# Antibody design against a bacterial DUF6434 domain-containing protein

Target, the DUF6434 domain-containing protein (residues written without a prefix): MNKDQKTSPENINWHSATLTRETPITESYKHTQNVRRFMKLQCGEHFKFNRDFMSWIKNGTPKTLGDVADQWLHQEMTNKK

Starting antibody Fv (heavy chain H:, light chain L:, each numbered sequentially): VH: QVQLQQSGSELVRPGASVKLSCKASGYTFTSYYMHWVKQRPGQGLEWIGTIITKFDFAYYDEKFKNKATLTVDTSSSTAFMQLSSLTSEDSAVYFCTRADRGSTPGLDFAYWGQGTLVTVSA VL: QAVVTQESALTTSPGETVTLTCRSSTGADLENHLANWVQEKPDHFFTGLIGDTNNRLPGVPARFSGSLIGHKAALTITGAQTEDESVYFCALADGPRAVFGGGTKLTVL

Co-folded model of the target and the binder:
Amino acid sequence: MNKDQKTSPENINWHSATLTRETPITESYKHTQNVRRFMKLQCGEHFKFNRDFMSWIKNGTPKTLGDVADQWLHQEMTNKK
Amino acid sequence: QVQLQQSGSELVRPGASVKLSCKASGYTFTSYYMHWVKQRPGQGLEWIGTIITKFDFAYYDEKFKNKATLTVDTSSSTAFMQLSSLTSEDSAVYFCTRADRGSTPGLDFAYWGQGTLVTVSA
Amino acid sequence: QAVVTQESALTTSPGETVTLTCRSSTGADLENHLANWVQEKPDHFFTGLIGDTNNRLPGVPARFSGSLIGHKAALTITGAQTEDESVYFCALADGPRAVFGGGTKLTVL
Repeated sequence: MNKDQKTSPENINWHSATLTRETPITESYKHTQNVRRFMKLQCGEHFKFNRDFMSWIKNGTPKTLGDVADQWLHQEMTNKK
Repeated sequence: QVQLQQSGSELVRPGASVKLSCKASGYTFTSYYMHWVKQRPGQGLEWIGTIITKFDFAYYDEKFKNKATLTVDTSSSTAFMQLSSLTSEDSAVYFCTRADRGSTPGLDFAYWGQGTLVTVSA
Repeated sequence: QAVVTQESALTTSPGETVTLTCRSSTGADLENHLANWVQEKPDHFFTGLIGDTNNRLPGVPARFSGSLIGHKAALTITGAQTEDESVYFCALADGPRAVFGGGTKLTVL
């Protein structure tokens, strides 16, 4: 396997980086206040992490923070409060 | 070259329903929300709602939750808005609009369709 | 539901700097309710100018900038041009939801 090219934002500081919907969920992902702030902007002020949702974020399914936000919004409405 | 092509103008009677379309091209349809906005002459802009295209699931302004229904057909990259129980207050130009993916974080209105005129006339 | 307030009209001259403002009636925290600015030109031609309070959107001239001034969001046009005569709308976001202001008619004489 040829791996001659390295083009990636490898060192996301999850505590302080500017986060976008395109920010990749990498193995370094951490549930920080910076991430919570981003998620509140995307999902509304009532956004909250819970244990199952945090496990889902790290299970390989979401590829970006945008995927995370979209899933939370969808689950919130189907759960009805 | 993001493009949002909206359906043609509608002339309808009070009490009827109409379904407007917004065909998207130049990007991955399910990667972006689609917003719908109303403009009446002299009334400025009103946000109607936002659909999460990936899940075909929408959020609405309270004023429109019993007036508008947002849906998508992901296979054709098309968003729809149905307006029901039409009255003269529904006469307006309606726009679909999409954010720029690179914005961080939040919601913006970078790209706009050309608008669809709806006229409700007795 | 909040009301978003903008100046109804402003007048400026070519070359001048003009600032349009936008605020929520509820005093919503602008850290959590980012502002967006949209320009309407004749024949219902809408163009996004600013997202996320200060992020200039693609293709927008550098004379347009977004900022916070106190408890208000602001759109500043540095060196206004005659083609900037337009209506400018602000919208404040709340997650996937938004509220538009009434728009500011800018006249450039």

All structures and binding effects described here are computed, and none has been measured.

## Trial 1: H:R101E/H:L107A/L:D94Y

What follows from two changes in CDR-H3 and a tyrosine in CDR-L3?

Prediction: The variant ranks worse, so the start remains the working design. L:D94 only grazes G44 and E45, whereas tyrosine packs against both and hydrogen-bonds to E45. Neither heavy-chain position has a steady contact before or after, and H:F57 loses its packing on H74. The new contacts do not explain the decline, and no single change can be blamed.

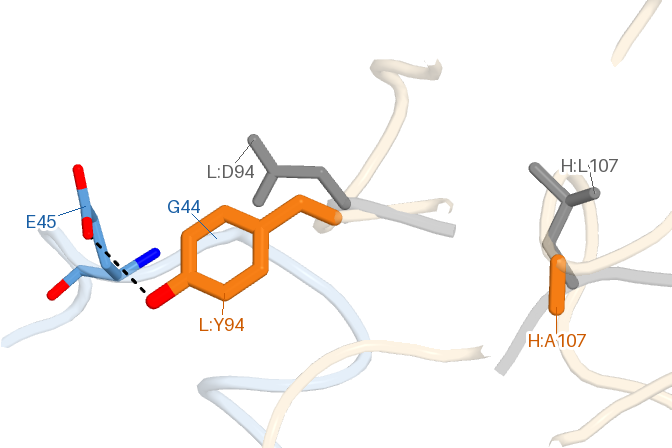
L:D94Y and H:L107A with target G44 and E45, showing old side chains in gray, new ones in orange and target residues in blue. These views use one predicted model apiece and draw its polar contacts as dashes; the text counts only contacts that most of the models share.

## Trial 2: H:Y33F/H:T104N/H:P105Y

How does the design fare with a hydroxyl removed from CDR-H1 and two larger residues in CDR-H3?

Prediction: The modelled interaction gets weaker, and the changes are dropped. Phenylalanine keeps H:Y33's packing on L73 but loses R21 and the hydrogen bond to D70. H:N104 engages L41, while H:Y105 trades proline's contacts with F38 and L41 for Q42, C43, G44 and L73. The pose shifts and L:P96 leaves C43 and L73, possibly displaced by the new ring.

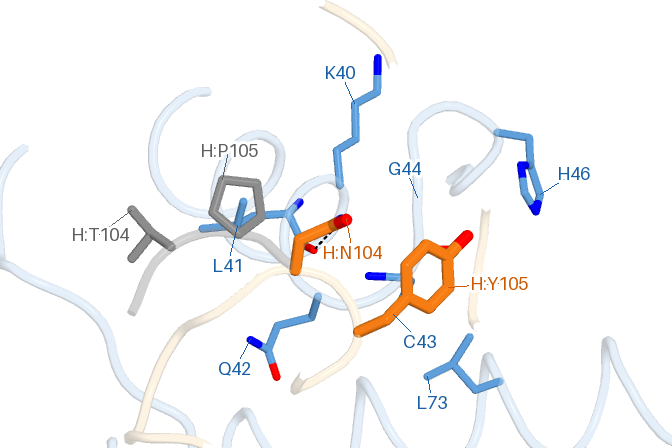
H:P105Y and H:T104N with target L41, Q42, C43, G44 and L73, the old binder overlaid on the new pose.

## Trial 3: H:F57T

What happens when a CDR-H2 phenylalanine becomes a small, polar threonine?

Prediction: The change is expected to help, and it enters the working design. Phenylalanine packs on H74 and M77 in a target helix. Threonine still packs on M77 and now hydrogen-bonds to H74. Its methyl and hydroxyl groups seem well matched to a methionine and a histidine lying side by side.

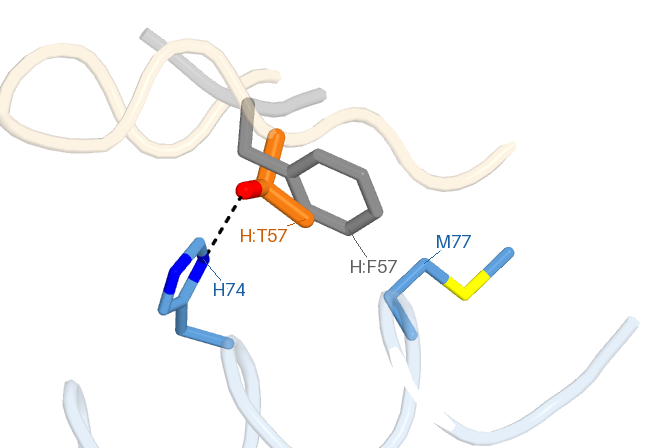
H:F57T with target H74 and M77.

## Trial 4: H:G106S

What is the effect of giving this CDR-H3 glycine a side chain?

Prediction: Predicted affinity decreases, so glycine stays. It brushes Q42, while serine makes no steady contact, and the salt bridge from H:R101 to E22 disappears. The loop may rely on backbone angles that glycine adopts more easily.

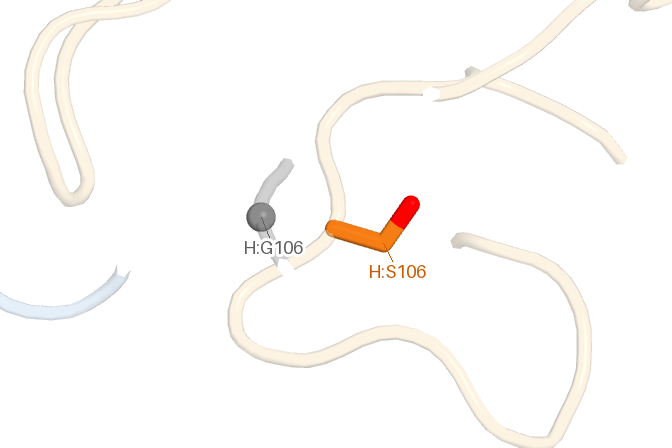
H:G106S, with the old binder overlaid on the new pose.

## Trial 5: H:F55M

How does flexible methionine compare with an aromatic ring in CDR-H2?

Prediction: The two rank about the same, and phenylalanine is retained. Both pack on D70, Q71 and H74, and the variant adds a hydrogen bond from H:Y33 to R21. This helical surface appears to accept a sizeable nonpolar side chain, aromatic or otherwise.

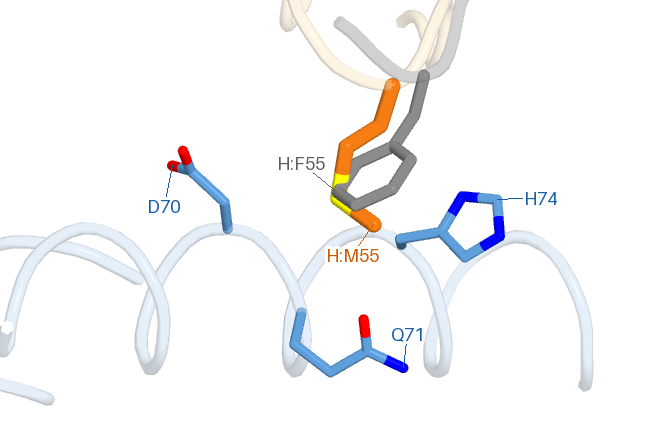
H:F55M with target D70, Q71 and H74.

## Trial 6: L:E31D

Does shortening an acidic side chain in CDR-L1 matter?

Prediction: Predicted affinity is essentially unchanged, as is the working design. Glutamate only skims L41, and aspartate has no steady partner, although neighbouring L:N32 gains packing on E45. The side chain probably contributes little at either length.

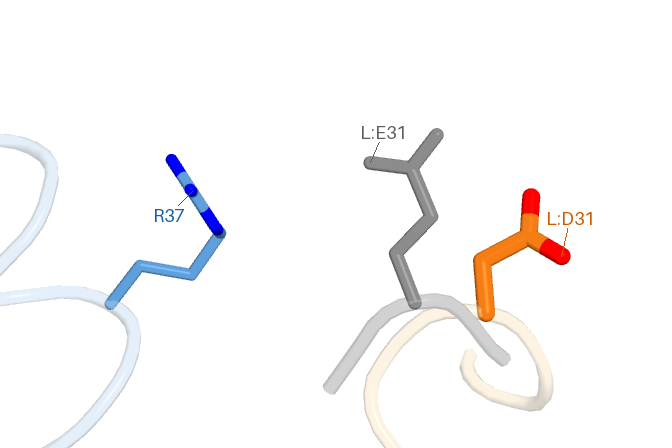
L:E31D with target R37.

## Trial 7: H:F55Y/L:L34Q/L:D94E

What comes of adding polar groups in CDR-H2 and CDR-L1 while lengthening an acid in CDR-L3?

Prediction: The set is expected to hurt and is discarded. H:Y55 preserves the ring's packing and adds a hydrogen bond to Q71. L:Q34 still packs on L41, though an amide is a less natural partner for it than leucine. L:E94 loses aspartate's hydrogen bond to the E45 backbone while staying near that residue's negative charge. Either light-chain change could be costly, but neither is tested alone.

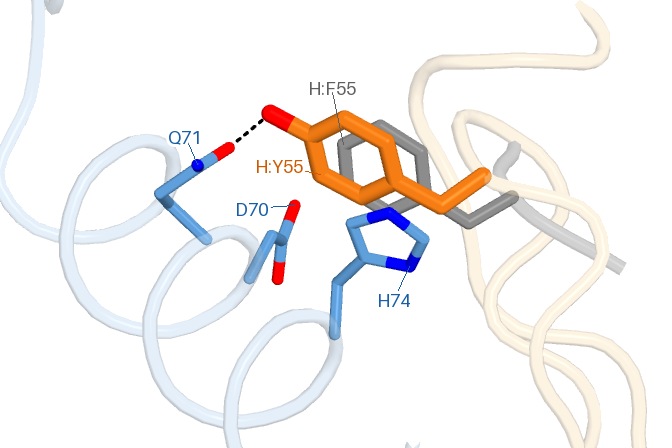
H:F55Y with target D70, Q71 and H74.

## Trial 8: H:R101W/H:G106S/L:G95W

How do tryptophans in CDR-H3 and CDR-L3 fare alongside serine at H:106?

Prediction: The modelled interaction gets much weaker, and none is kept. H:W101 gives up arginine's salt bridge to E22 and scarcely reaches R21. H:S106, unfavorable alone in trial 4, again loses the light touch on Q42. L:G95 lies lightly along K40 to G44, whereas tryptophan packs on C43, G44 and L73 and hydrogen-bonds to the C43 backbone. L:P96 loses C43 and L73, suggesting that the large ring takes over an occupied spot.

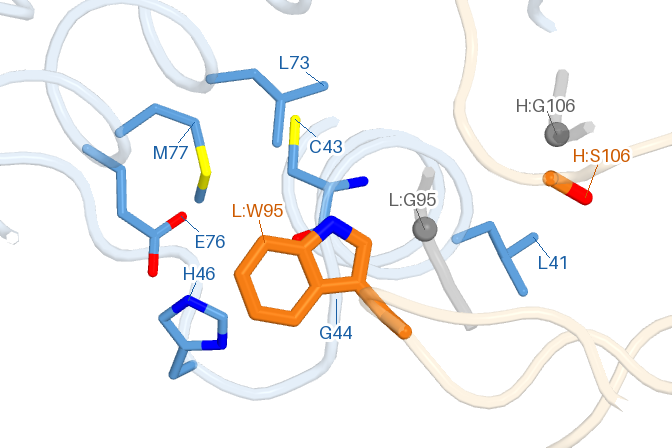
L:G95W and H:G106S with target L41, C43, G44 and L73, the old binder overlaid on the new pose.

## Trial 9: H:Y33R/H:R101E/H:D108T

What results from rearranging charges across CDR-H1 and CDR-H3?

Prediction: The variant ranks better and becomes the working design. H:Y33 packs on D70 and L73 and hydrogen-bonds to D70. Arginine instead forms a salt bridge with D70 and hydrogen-bonds to the side chain and backbone of Q42, despite the like charge of R21 nearby. H:E101 forfeits the salt bridge to E22, but H:Y32 now engages E22 and the H:S31 backbone bonds to R21. H:108 has no steady contact either way. The new arginine is a plausible source of the gain, though it is not isolated.

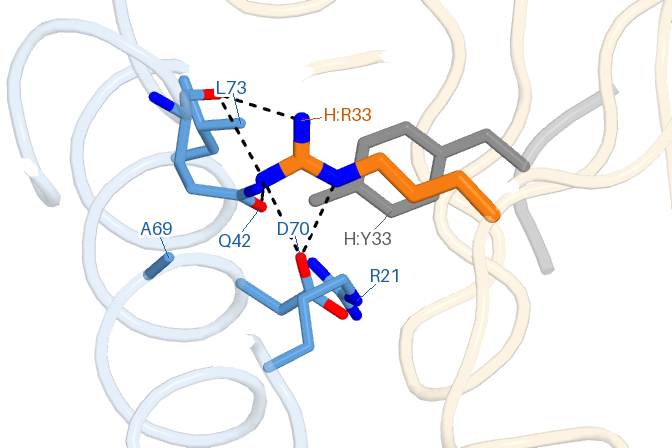
H:Y33R with target R21, Q42, D70 and L73.

## Trial 10: H:F55N/H:G102N/L:H33N

What do asparagines in CDR-H2, CDR-H3 and CDR-L1 do together?

Prediction: Predicted affinity decreases sharply, and the working design stands. H:55 loses its packing on D70, Q71 and H74. The faint contacts of H:G102 with T20 and E22, and of L:H33 with E45, also vanish. Elsewhere, H:Y32 stops packing on E22 and H:Y59 loses a hydrogen bond to E76. None of the asparagines finds a steady partner to compensate.

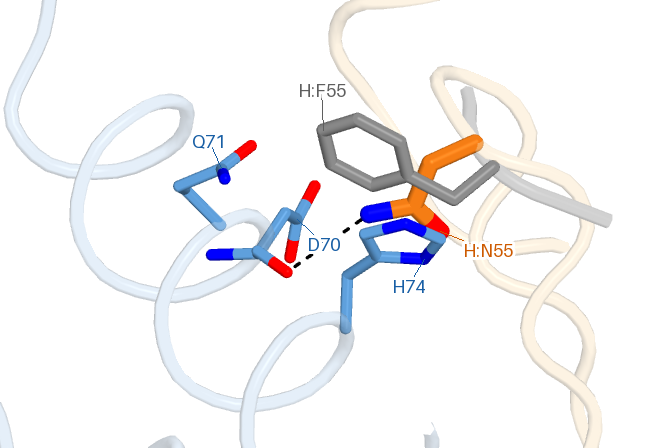
H:F55N with target D70, Q71 and H74.

## Trial 11: H:E101Y

How does tyrosine compare with the recently introduced glutamate in CDR-H3?

Prediction: The ranking hardly moves, and glutamate remains. It has only a glancing contact with E22, while tyrosine has no steady one, and H:Y32 loses its packing on E22. A negative charge at H:101 therefore seems dispensable.

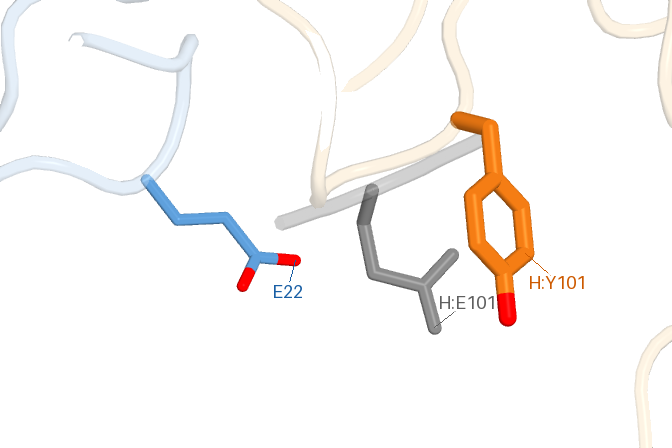
H:E101Y with target E22.

## Trial 12: H:P105W

What happens when tryptophan replaces the CDR-H3 proline?

Prediction: The change is expected to hurt and is not adopted. Tryptophan keeps the packing on L41 and the backbone hydrogen bond to Q42, but loses F38. H:S103 and H:T104 gain contacts, while H:S31 loses its bond to R21 and H:Y32 its packing on E22. Accommodating the bulk may pull CDR-H1 out of place.

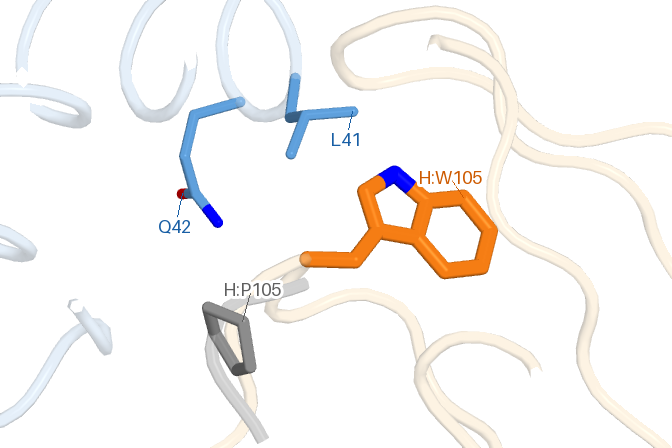
H:P105W with target L41 and Q42, the old binder overlaid on the new pose.

## Trial 13: L:N32D

What is the effect of turning a CDR-L1 amide into an acid?

Prediction: The modelled interaction is about as strong as before, and asparagine stays. Aspartate keeps the packing on E45 but exchanges a hydrogen bond for a like-charge encounter. Meanwhile, acidic L:D29 is no longer close to E45, which may offset the cost.

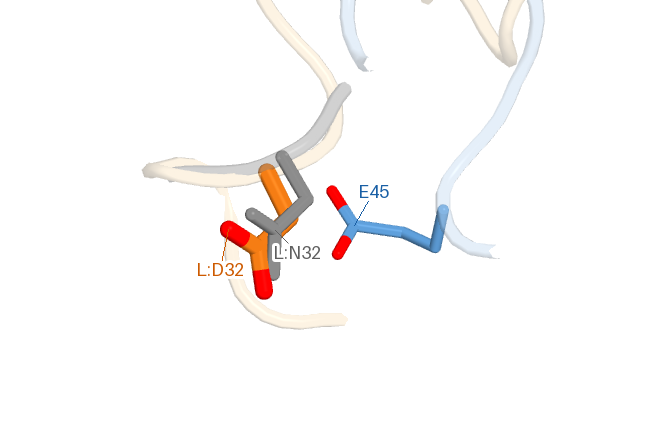
L:N32D with target E45.

## Trial 14: H:T104S

Does removing a methyl group from this CDR-H3 residue make a difference?

Prediction: The variant ranks level with the working design, which keeps threonine. Both residues make only marginal contact with L19 and T20 in a target loop, so the methyl group appears to do little in this pose.

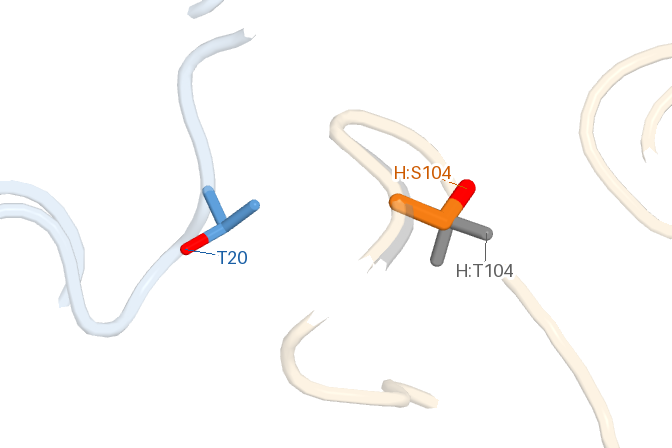
H:T104S with target T20.

## Trial 15: H:F55N

What does this CDR-H2 change do on its own?

Prediction: Predicted affinity decreases, so phenylalanine is kept. Asparagine packs only on H74, leaving D70 and Q71. Hydrogen bonds from H:R33 and H:P105 to Q42, and from H:Y59 to E76, are also lost. Given that methionine is tolerated, asparagine is probably too small and polar. The steeper fall in trial 10 suggests that the other changes there add to the damage.

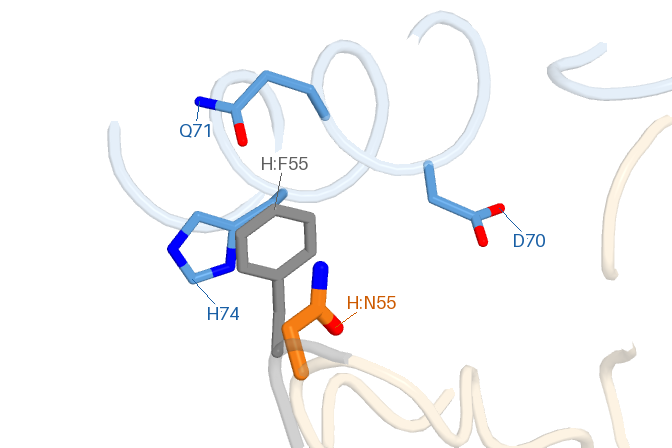
H:F55N with target D70, Q71 and H74.

## Trial 16: H:S31N

How does asparagine compare with serine in CDR-H1?

Prediction: The change is expected to be neutral and is left out. Both residues hydrogen-bond to R21 through their backbone, which likely explains why the side chain matters little.

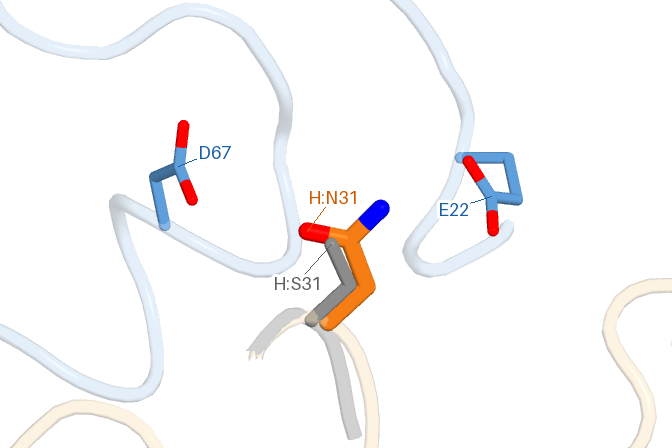
H:S31N with target E22 and D67.

## Trial 17: H:P105S

What happens when serine replaces the CDR-H3 proline?

Prediction: The modelled interaction gets stronger, and serine joins the working design. It gives up proline's packing on F38 and L41 but keeps the backbone hydrogen bond to Q42. Neighbouring H:T104 takes over both packing partners and hydrogen-bonds to the L19 backbone. A small, flexible residue may let the loop settle without the CDR-H1 losses seen with tryptophan.

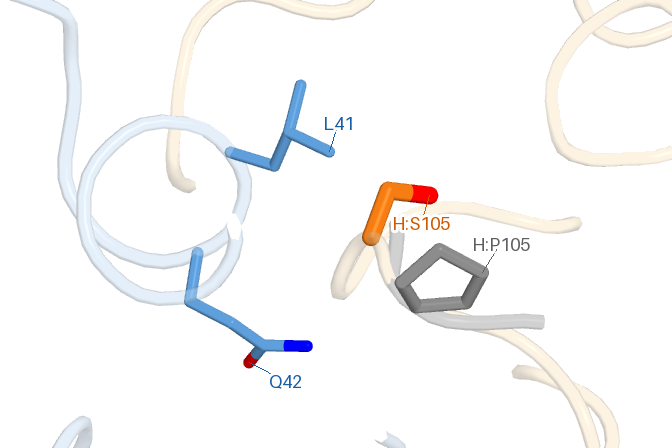
H:P105S with target L41 and Q42, the old binder overlaid on the new pose.

## The resulting design

The best design carries H:Y33R/H:F57T/H:R101E/H:P105S/H:D108T. It ranks far better than the start, and its interface is predicted with confidence.

Final sequence: VH: QVQLQQSGSELVRPGASVKLSCKASGYTFTSYRMHWVKQRPGQGLEWIGTIITKFDTAYYDEKFKNKATLTVDTSSSTAFMQLSSLTSEDSAVYFCTRADEGSTSGLTFAYWGQGTLVTVSA VL: QAVVTQESALTTSPGETVTLTCRSSTGADLENHLANWVQEKPDHFFTGLIGDTNNRLPGVPARFSGSLIGHKAALTITGAQTEDESVYFCALADGPRAVFGGGTKLTVL

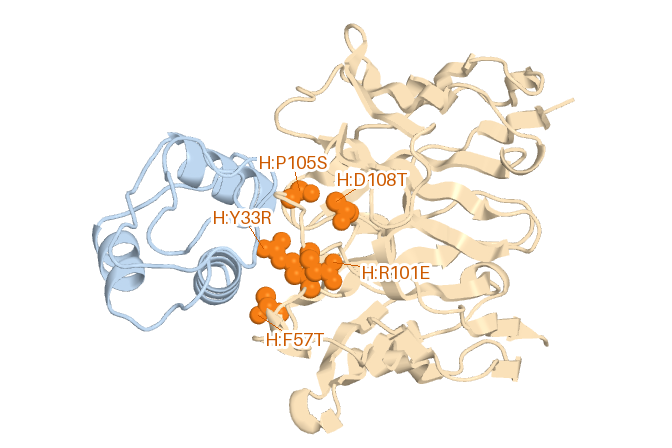
The whole final complex, with the target pale blue, the binder pale orange and side chains that differ from the start as orange spheres.

## What this target wants from a binder

Along the helix from D67 to M77, the predictions favor a mix of charge and packing. H:K54 and H:R33 supply positive partners for D67 and D70, although arginine is tested only with other changes. H:55 needs a sizeable nonpolar side chain such as phenylalanine or methionine, and H:57 does better with threonine, which serves both H74 and M77. H:I52 and H:Y59 cover L73 throughout most trials but are never varied.

Around F38 to C43, the predictions favor a compact CDR-H3, with serine at H:105 and glycine at H:106. This arrangement lets H:T104 pack on F38 and L41 while the loop's backbone bonds to Q42. L:L34 and L:P96 add nonpolar contacts with L41, C43 and L73, and H:S31 and H:Y32 hold R21 and E22. The single substitutions tried at H:31, H:101, L:31 and L:32 make little difference.

The predictions argue against asparagine at H:55, serine at H:106 and tryptophan at H:105. Tyrosine at H:105 and tryptophan at L:95 are also suspect, since each appears in a lower-ranking combination in which L:P96 loses its contacts. Extra contacts at a changed residue are a poor guide unless the surrounding interface survives.